Biochemist: Which surface does the binder cover? The target is an RCK C-terminal domain-containing protein from Actinomycetota, and the binder is a 65-residue minibinder.

Target sequence: MDVSEVLLPGVGLRYEFTNHEGHLIGVVARRTGDFEVVVYGDDDSDEAWPVFRLNEEEAETLAQILGAPRIAERFADLTREVPGLESGRVELPAGSVYADRPLGHTRARTRTGASVVAIVRGEEVIASPGPQEVLRAGDVLVVIGTDRGITDVVRLLRG

Starting binder: SDEERRELIEEFLEDLELYIELYKKAKESGDKILERVLKQAIFSLIEYFERNGVGDVREIEERFQ

The predicted pose of the binder on its target:
Amino acid sequence: MDVSEVLLPGVGLRYEFTNHEGHLIGVVARRTGDFEVVVYGDDDSDEAWPVFRLNEEEAETLAQILGAPRIAERFADLTREVPGLESGRVELPAGSVYADRPLGHTRARTRTGASVVAIVRGEEVIASPGPQEVLRAGDVLVVIGTDRGITDVVRLLRG
Amino acid sequence: SDEERRELIEEFLEDLELYIELYKKAKESGDKILERVLKQAIFSLIEYFERNGVGDVREIEERFQ
């Protein structure tokens, strides 16, 4: 996919790409820190139609939402570049004693040597779950550690 | 208990070290999504430590930069 970049004097930068449906999508990164997403007409018109505008915080939120379906895969790719680290997905089973309890109650790092770096809950990603993050049955924990450590997390969460 | 709290904080300080390492790797690899996720994760843990009176978080932030 080719992304073009156009300087808009006095405004900012505009990034453009064609999506899989053939629509030309524009993203204007304004000098004010805001972002504006536009779409060009199907008739090859030069006219852009604004779809929405985001401030920096909203743009960060949208980026996390769009990235959530692949977050565990991205961690797996990243850890492949670090010797001795592996990545795993561990689902919290419905009968777990840790369901509806804070993550810190598991003592996972001390007990297994592995770390929970994210929780995937449906379409949502909870990055850097702190010890107070409450676990829910069906959560998919993204775990980083050795193969043994990740296996030990599976056993821990069943208990 | 204060002992359990201290042990838990030490656990998450070790996680912070891992997050910082992974953040640097994500930057090197150009993965903007993980870079952002890990940066947010690091700041969330720093906030947790500040609220719980843990160490000098400025020192931790310097290692991040």

Structural biologist: It covers a hydrophobic patch around the target's F75, L78, V117 and I144, a polar stretch from R107 to T110, and the loop from S128 to Q132. Nothing here is measured in a lab: the structures are computed, and each effect is judged by how a prediction rates the interface.

Biochemist: With the starting binder as the baseline, what does E11->Y do?

Structural biologist: It ranks lower. E11, in the binder's first helix, forms a salt bridge with the target's R107 and hydrogen bonds to T110. Tyrosine still lies against that stretch but loses those polar links, which probably explains the drop.

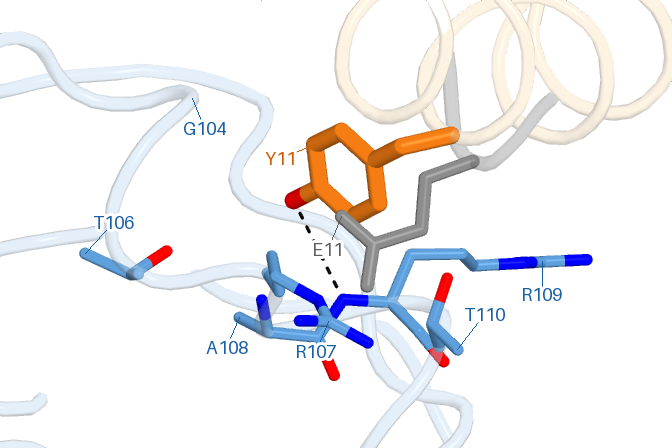
E11->Y near target R107, R109 and T110, with the old side chain gray, the new one orange and target residues blue. Only one of the repeated predictions is pictured each time, with dashes for its possible hydrogen bonds; some don't hold up in repeat predictions, and the text doesn't count them.

Biochemist: And A26->F + Y48->A?

Structural biologist: Predicted binding is greatly reduced. A26, in the first helix, rests on the target's L78, and Y48, in the second, covers its P131 and Q132. The variant has no reliable pose, so crowding at 26 and a lost ring at 48 are both only possibilities.

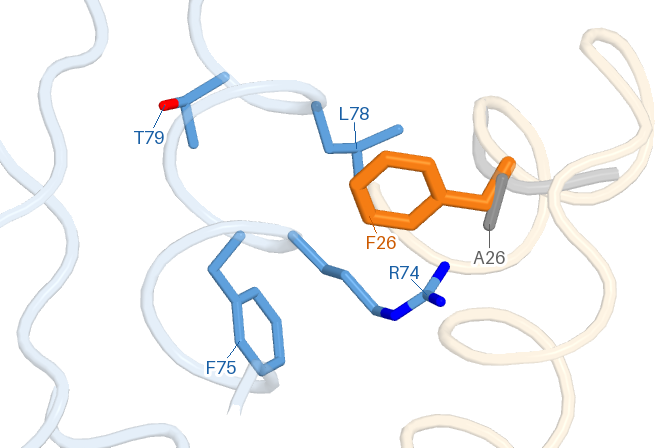
A26->F overlaid on the baseline pose, near target F75 and L78.

Biochemist: What about E7->D + L38->K?

Structural biologist: That ranks far lower, with no dependable placement. Shortening E7 may strain its salt bridge to the target's R107, while lysine puts a charge where L38 meets the target's hydrophobic F75. Either could be responsible.

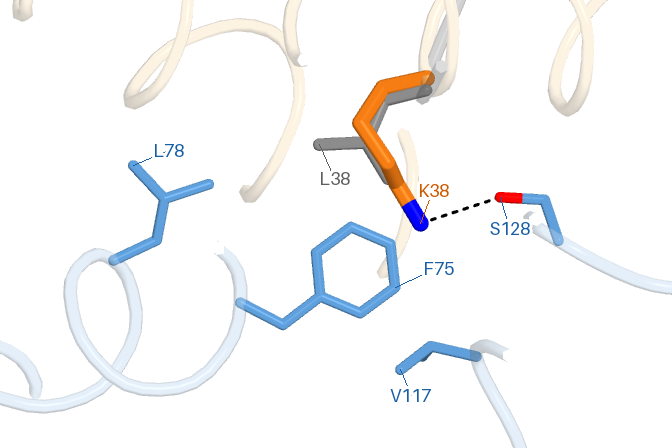
L38->K near target F75 and L78.

Biochemist: How does I33->D fare?

Structural biologist: It is expected to reduce affinity sharply. I33, early in the second helix, lies against the target's G67 and R74. Aspartate might seem a partner for arginine, but no convincing complex emerges, suggesting that nonpolar bulk matters more here.

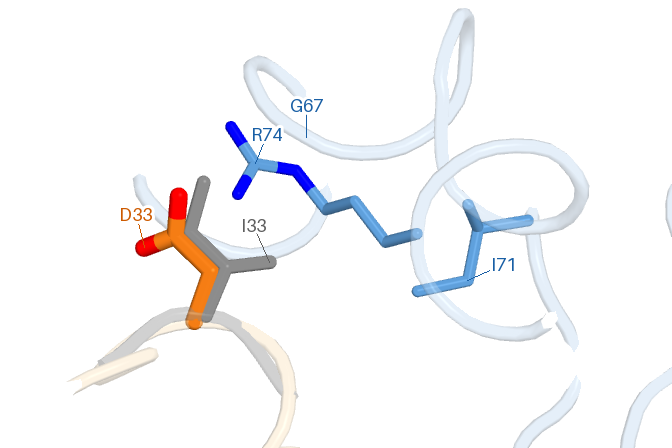
I33->D overlaid on the baseline pose, near target G67 and R74.

Biochemist: And Y48->W?

Structural biologist: Predicted binding is essentially unchanged. Tryptophan keeps an aromatic face on the target's P131 but loses tyrosine's contact with Q132. The baseline keeps Y48.

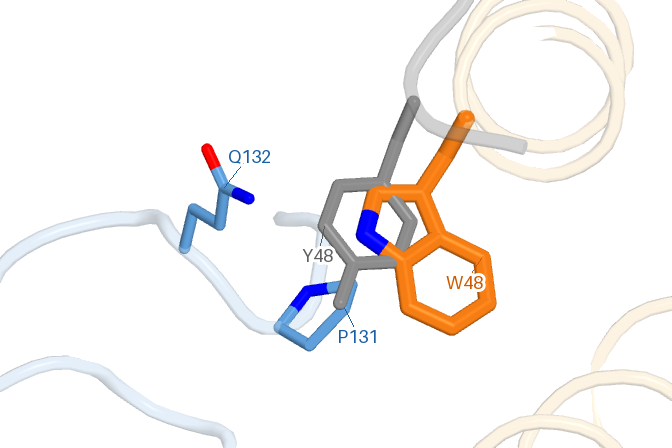
Y48->W beside target P131 and Q132.

Biochemist: What happens with I33->Q?

Structural biologist: It ranks lower, and its pose is uncertain. Glutamine is uncharged but polar, and presumably replaces isoleucine poorly against the target's G67 and R74.

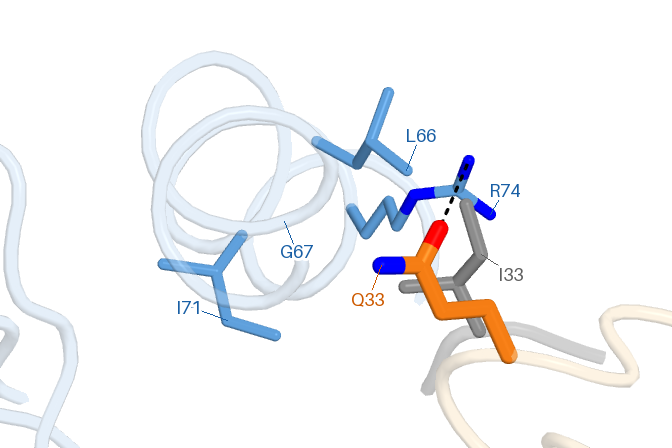
I33->Q near target G67, I71 and R74.

Biochemist: And D15->N + S44->K?

Structural biologist: Predicted binding is improved, and this design becomes the baseline. In the first helix, N15 keeps the hydrogen bond to the target's S115 and touches R109 without the former salt bridge. In the second, S44 had no consistent partner, whereas K44 lies along the target's S128 and G130 and hydrogen bonds to the S128 backbone. The binder's E11 also gains a bond to the A108 backbone but loses its R107 bridge. Neither substitution can be credited alone.

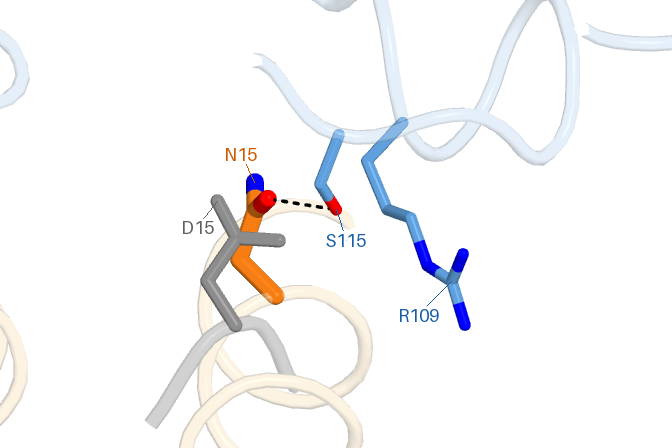
D15->N beside target R109 and S115.

Biochemist: From there, what does A26->M do?

Structural biologist: It ranks much lower, with no trustworthy pose. Methionine, like phenylalanine earlier, is much larger than alanine, so I infer there is little room beside the target's L78.

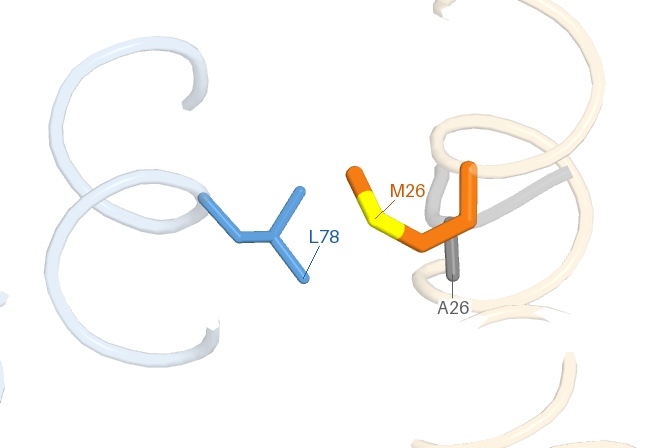
A26->M beside target L78.

Biochemist: What about N15->D + S29->G?

Structural biologist: The pair is expected to reduce affinity. D15 regains its salt bridge to the target's R109, and the binder's E11 and E14 recover theirs, but L18 loses contact with R109. Glycine removes S29's glancing contact with the target's L78 and E81 and may loosen the end of the first helix. The cause is unresolved, but extra salt bridges evidently guarantee nothing.

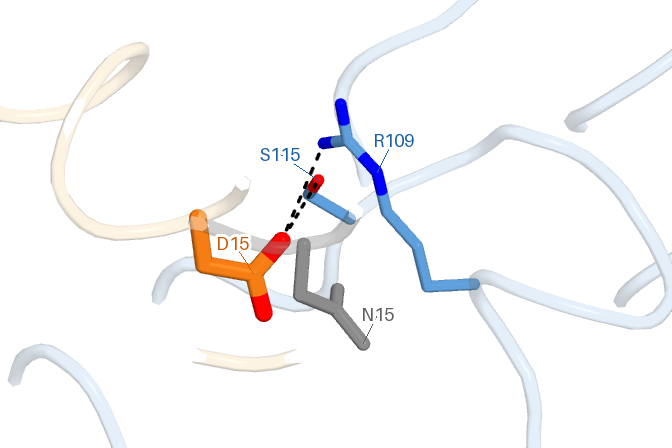
N15->D beside target R109 and S115.

Biochemist: And I33->Q on this baseline?

Structural biologist: Predicted binding is strongly reduced. Q33 hydrogen bonds to the target's R74, where isoleucine made nonpolar contact, but the binder's L18 and Y19 lose their hold on the target's I144 and V117, respectively. The new bond apparently cannot compensate.

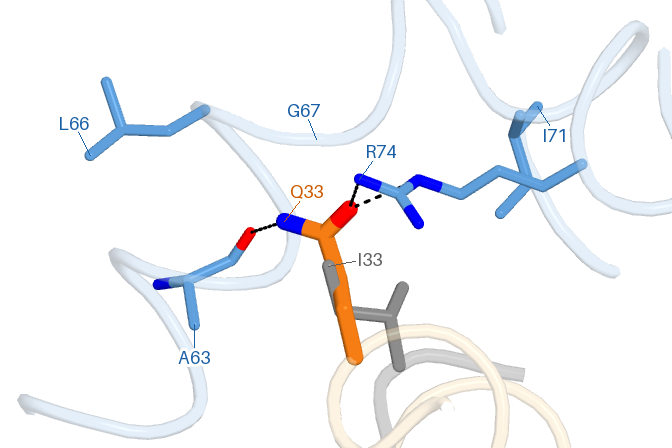
I33->Q near target G67, I71 and R74.

Biochemist: How about E14->M + I33->E?

Structural biologist: It ranks far lower and cannot be placed reliably. E14, in the first helix, lies against the target's R109 and T110, and methionine removes its charge. Glutamate puts another polar group by the target's R74, which fits the pattern at 33, though the effects cannot be separated.

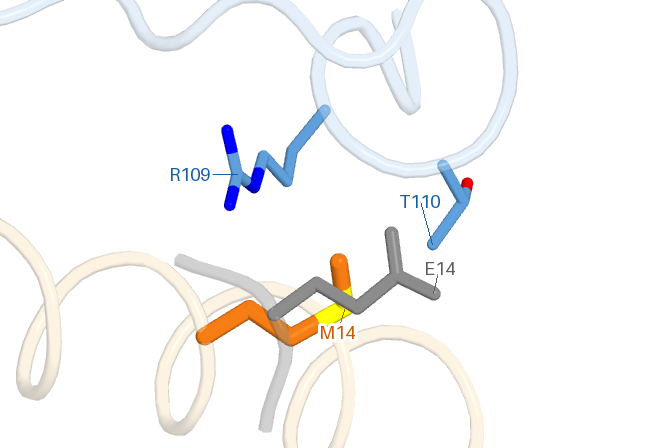
E14->M beside target R109 and T110.

Biochemist: And E10->N + Y48->I?

Structural biologist: A large loss of affinity is expected, and the pose is unresolved. Asparagine shortens E10, which touches the target's T110, and isoleucine removes the flat ring from its P131. Either might matter.

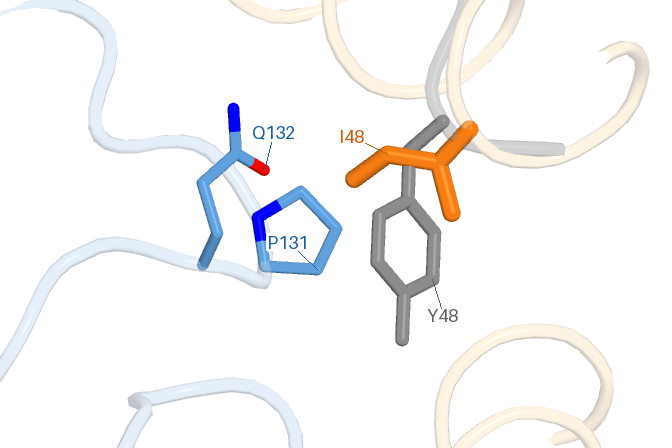
Y48->I overlaid on the baseline pose, near target P131 and Q132.

Biochemist: What does Y48->W do on this baseline?

Structural biologist: It ranks higher and is carried forward. Here tyrosine reaches only the target's P131, while tryptophan spans P131 and Q132. The binder's L8 and F12 gain contacts with the target's P131 and L103, respectively, and E11 recovers its R107 bridge, though it loses its bond to the T110 backbone. The broader ring may seat this end better. Since it made no difference earlier, its value seems to depend on the surrounding sequence.

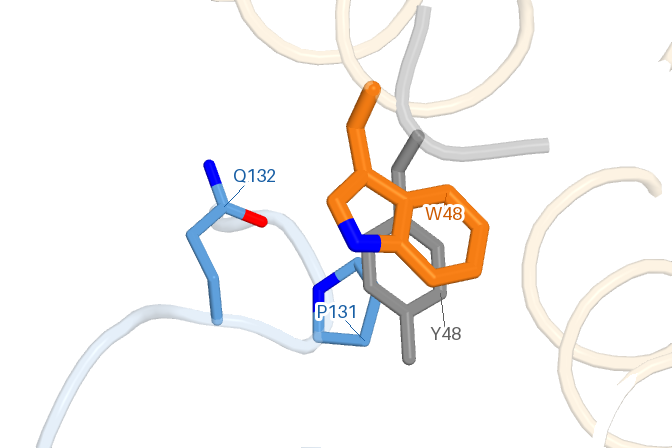
Y48->W beside target P131 and Q132.

Biochemist: Next, E11->D + L18->H?

Structural biologist: Predicted binding is heavily reduced, with no credible pose. Aspartate shortens the reach to the target's R107, and histidine brings polarity to where L18, midway along the first helix, meets the target's V82, V117 and I144. This design cannot apportion the loss.

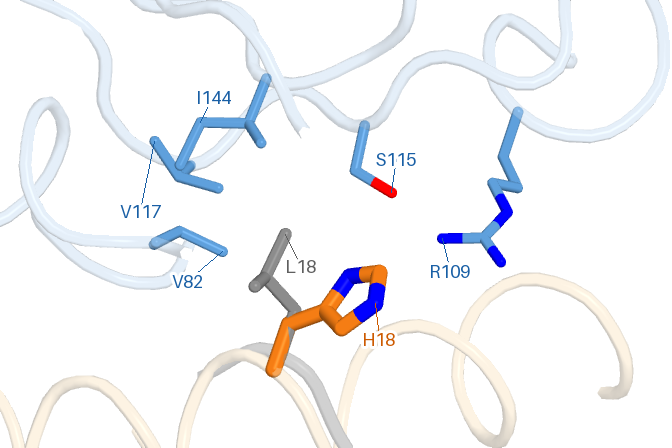
L18->H overlaid on the baseline pose, near target V82, V117 and I144.

Biochemist: And E11->D alone?

Structural biologist: That ranks far lower. D11 still hydrogen bonds to the target's R109 backbone and T110, but loses the R107 salt bridge and the bond to the A108 backbone. The binder's E14 also loses its bridge to R109. Charge alone seems insufficient without glutamate's length.

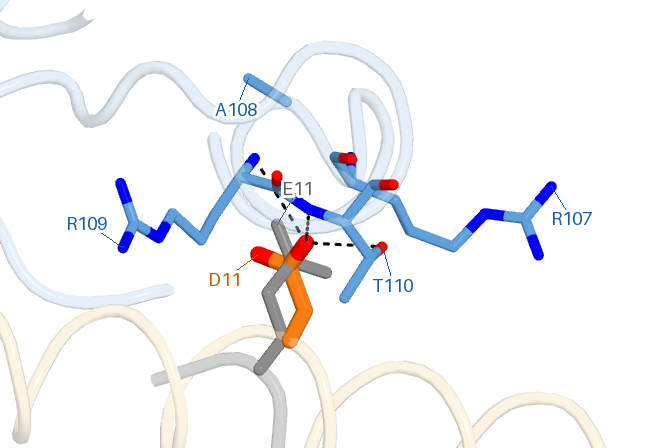
E11->D beside target R107, A108, R109 and T110.

Biochemist: What about D56->E?

Structural biologist: It ranks about level, so D56 stays. Neither acid at this binder loop position contacts the target consistently, and contacts elsewhere shift only a little.

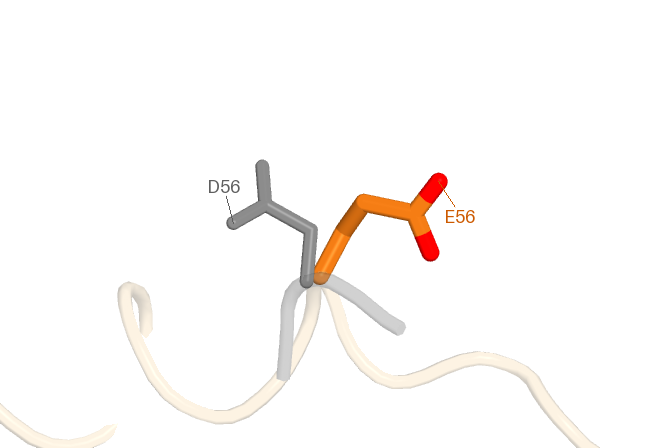
D56->E with the old binder overlaid on the new pose, and no target residue close enough to draw.

Biochemist: And L18->H alone?

Structural biologist: It is expected to reduce affinity greatly, and no reliable complex forms. A polar ring probably fits poorly among the target's V82, V117 and I144, where leucine sits. So each half of the earlier pair is costly by itself.

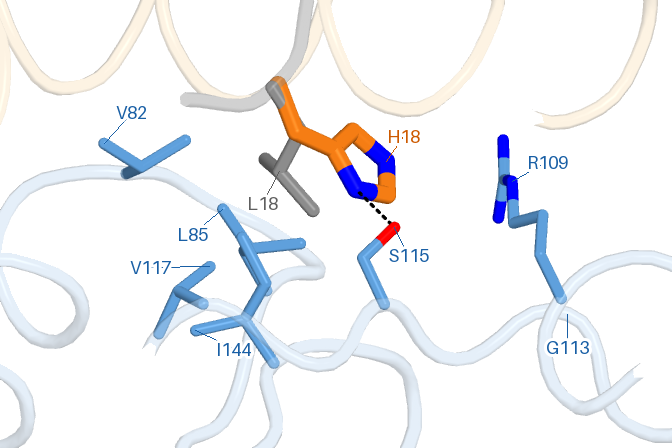
L18->H near target V82, V117 and I144.

Biochemist: Which design is best overall?

Structural biologist: The one carrying D15->N + S44->K + Y48->W. It ranks far higher than the start and has a confidently predicted interface, in which K44 now forms a salt bridge with the target's E133.

Final binder: SDEERRELIEEFLENLELYIELYKKAKESGDKILERVLKQAIFKLIEWFERNGVGDVREIEERFQ

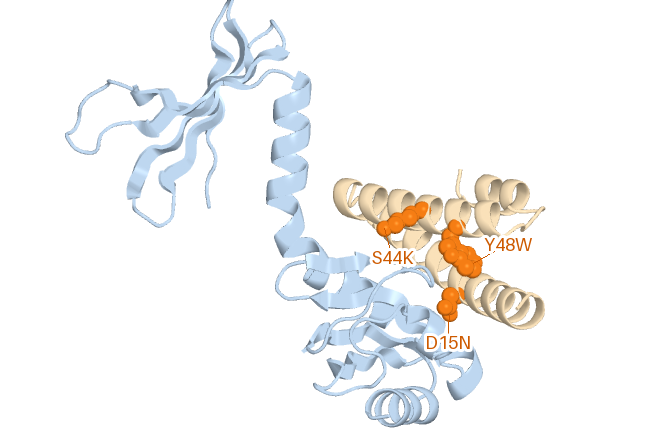
The final complex, with the target pale blue, the binder pale orange and the substituted side chains as orange spheres.

Biochemist: So what does this target want from a binder?

Structural biologist: The predictions favor glutamate at binder position 11 for the target's R107 to T110 stretch, leucine at 18 for its hydrophobic patch, a small residue at 26 and isoleucine at 33. They also favor N15 and K44 as a pair and, alongside them, tryptophan at 48 over the target's P131.

The binder's F12, Y19, L22, L34 and L38 supply further packing, and E7, E14, D31 and R36 form salt bridges, though none is tested alone. The predictions argue against shortening E11 or making it aromatic, enlarging A26, and putting polar side chains at 18 or 33, even when a target arginine nearby seems to invite one.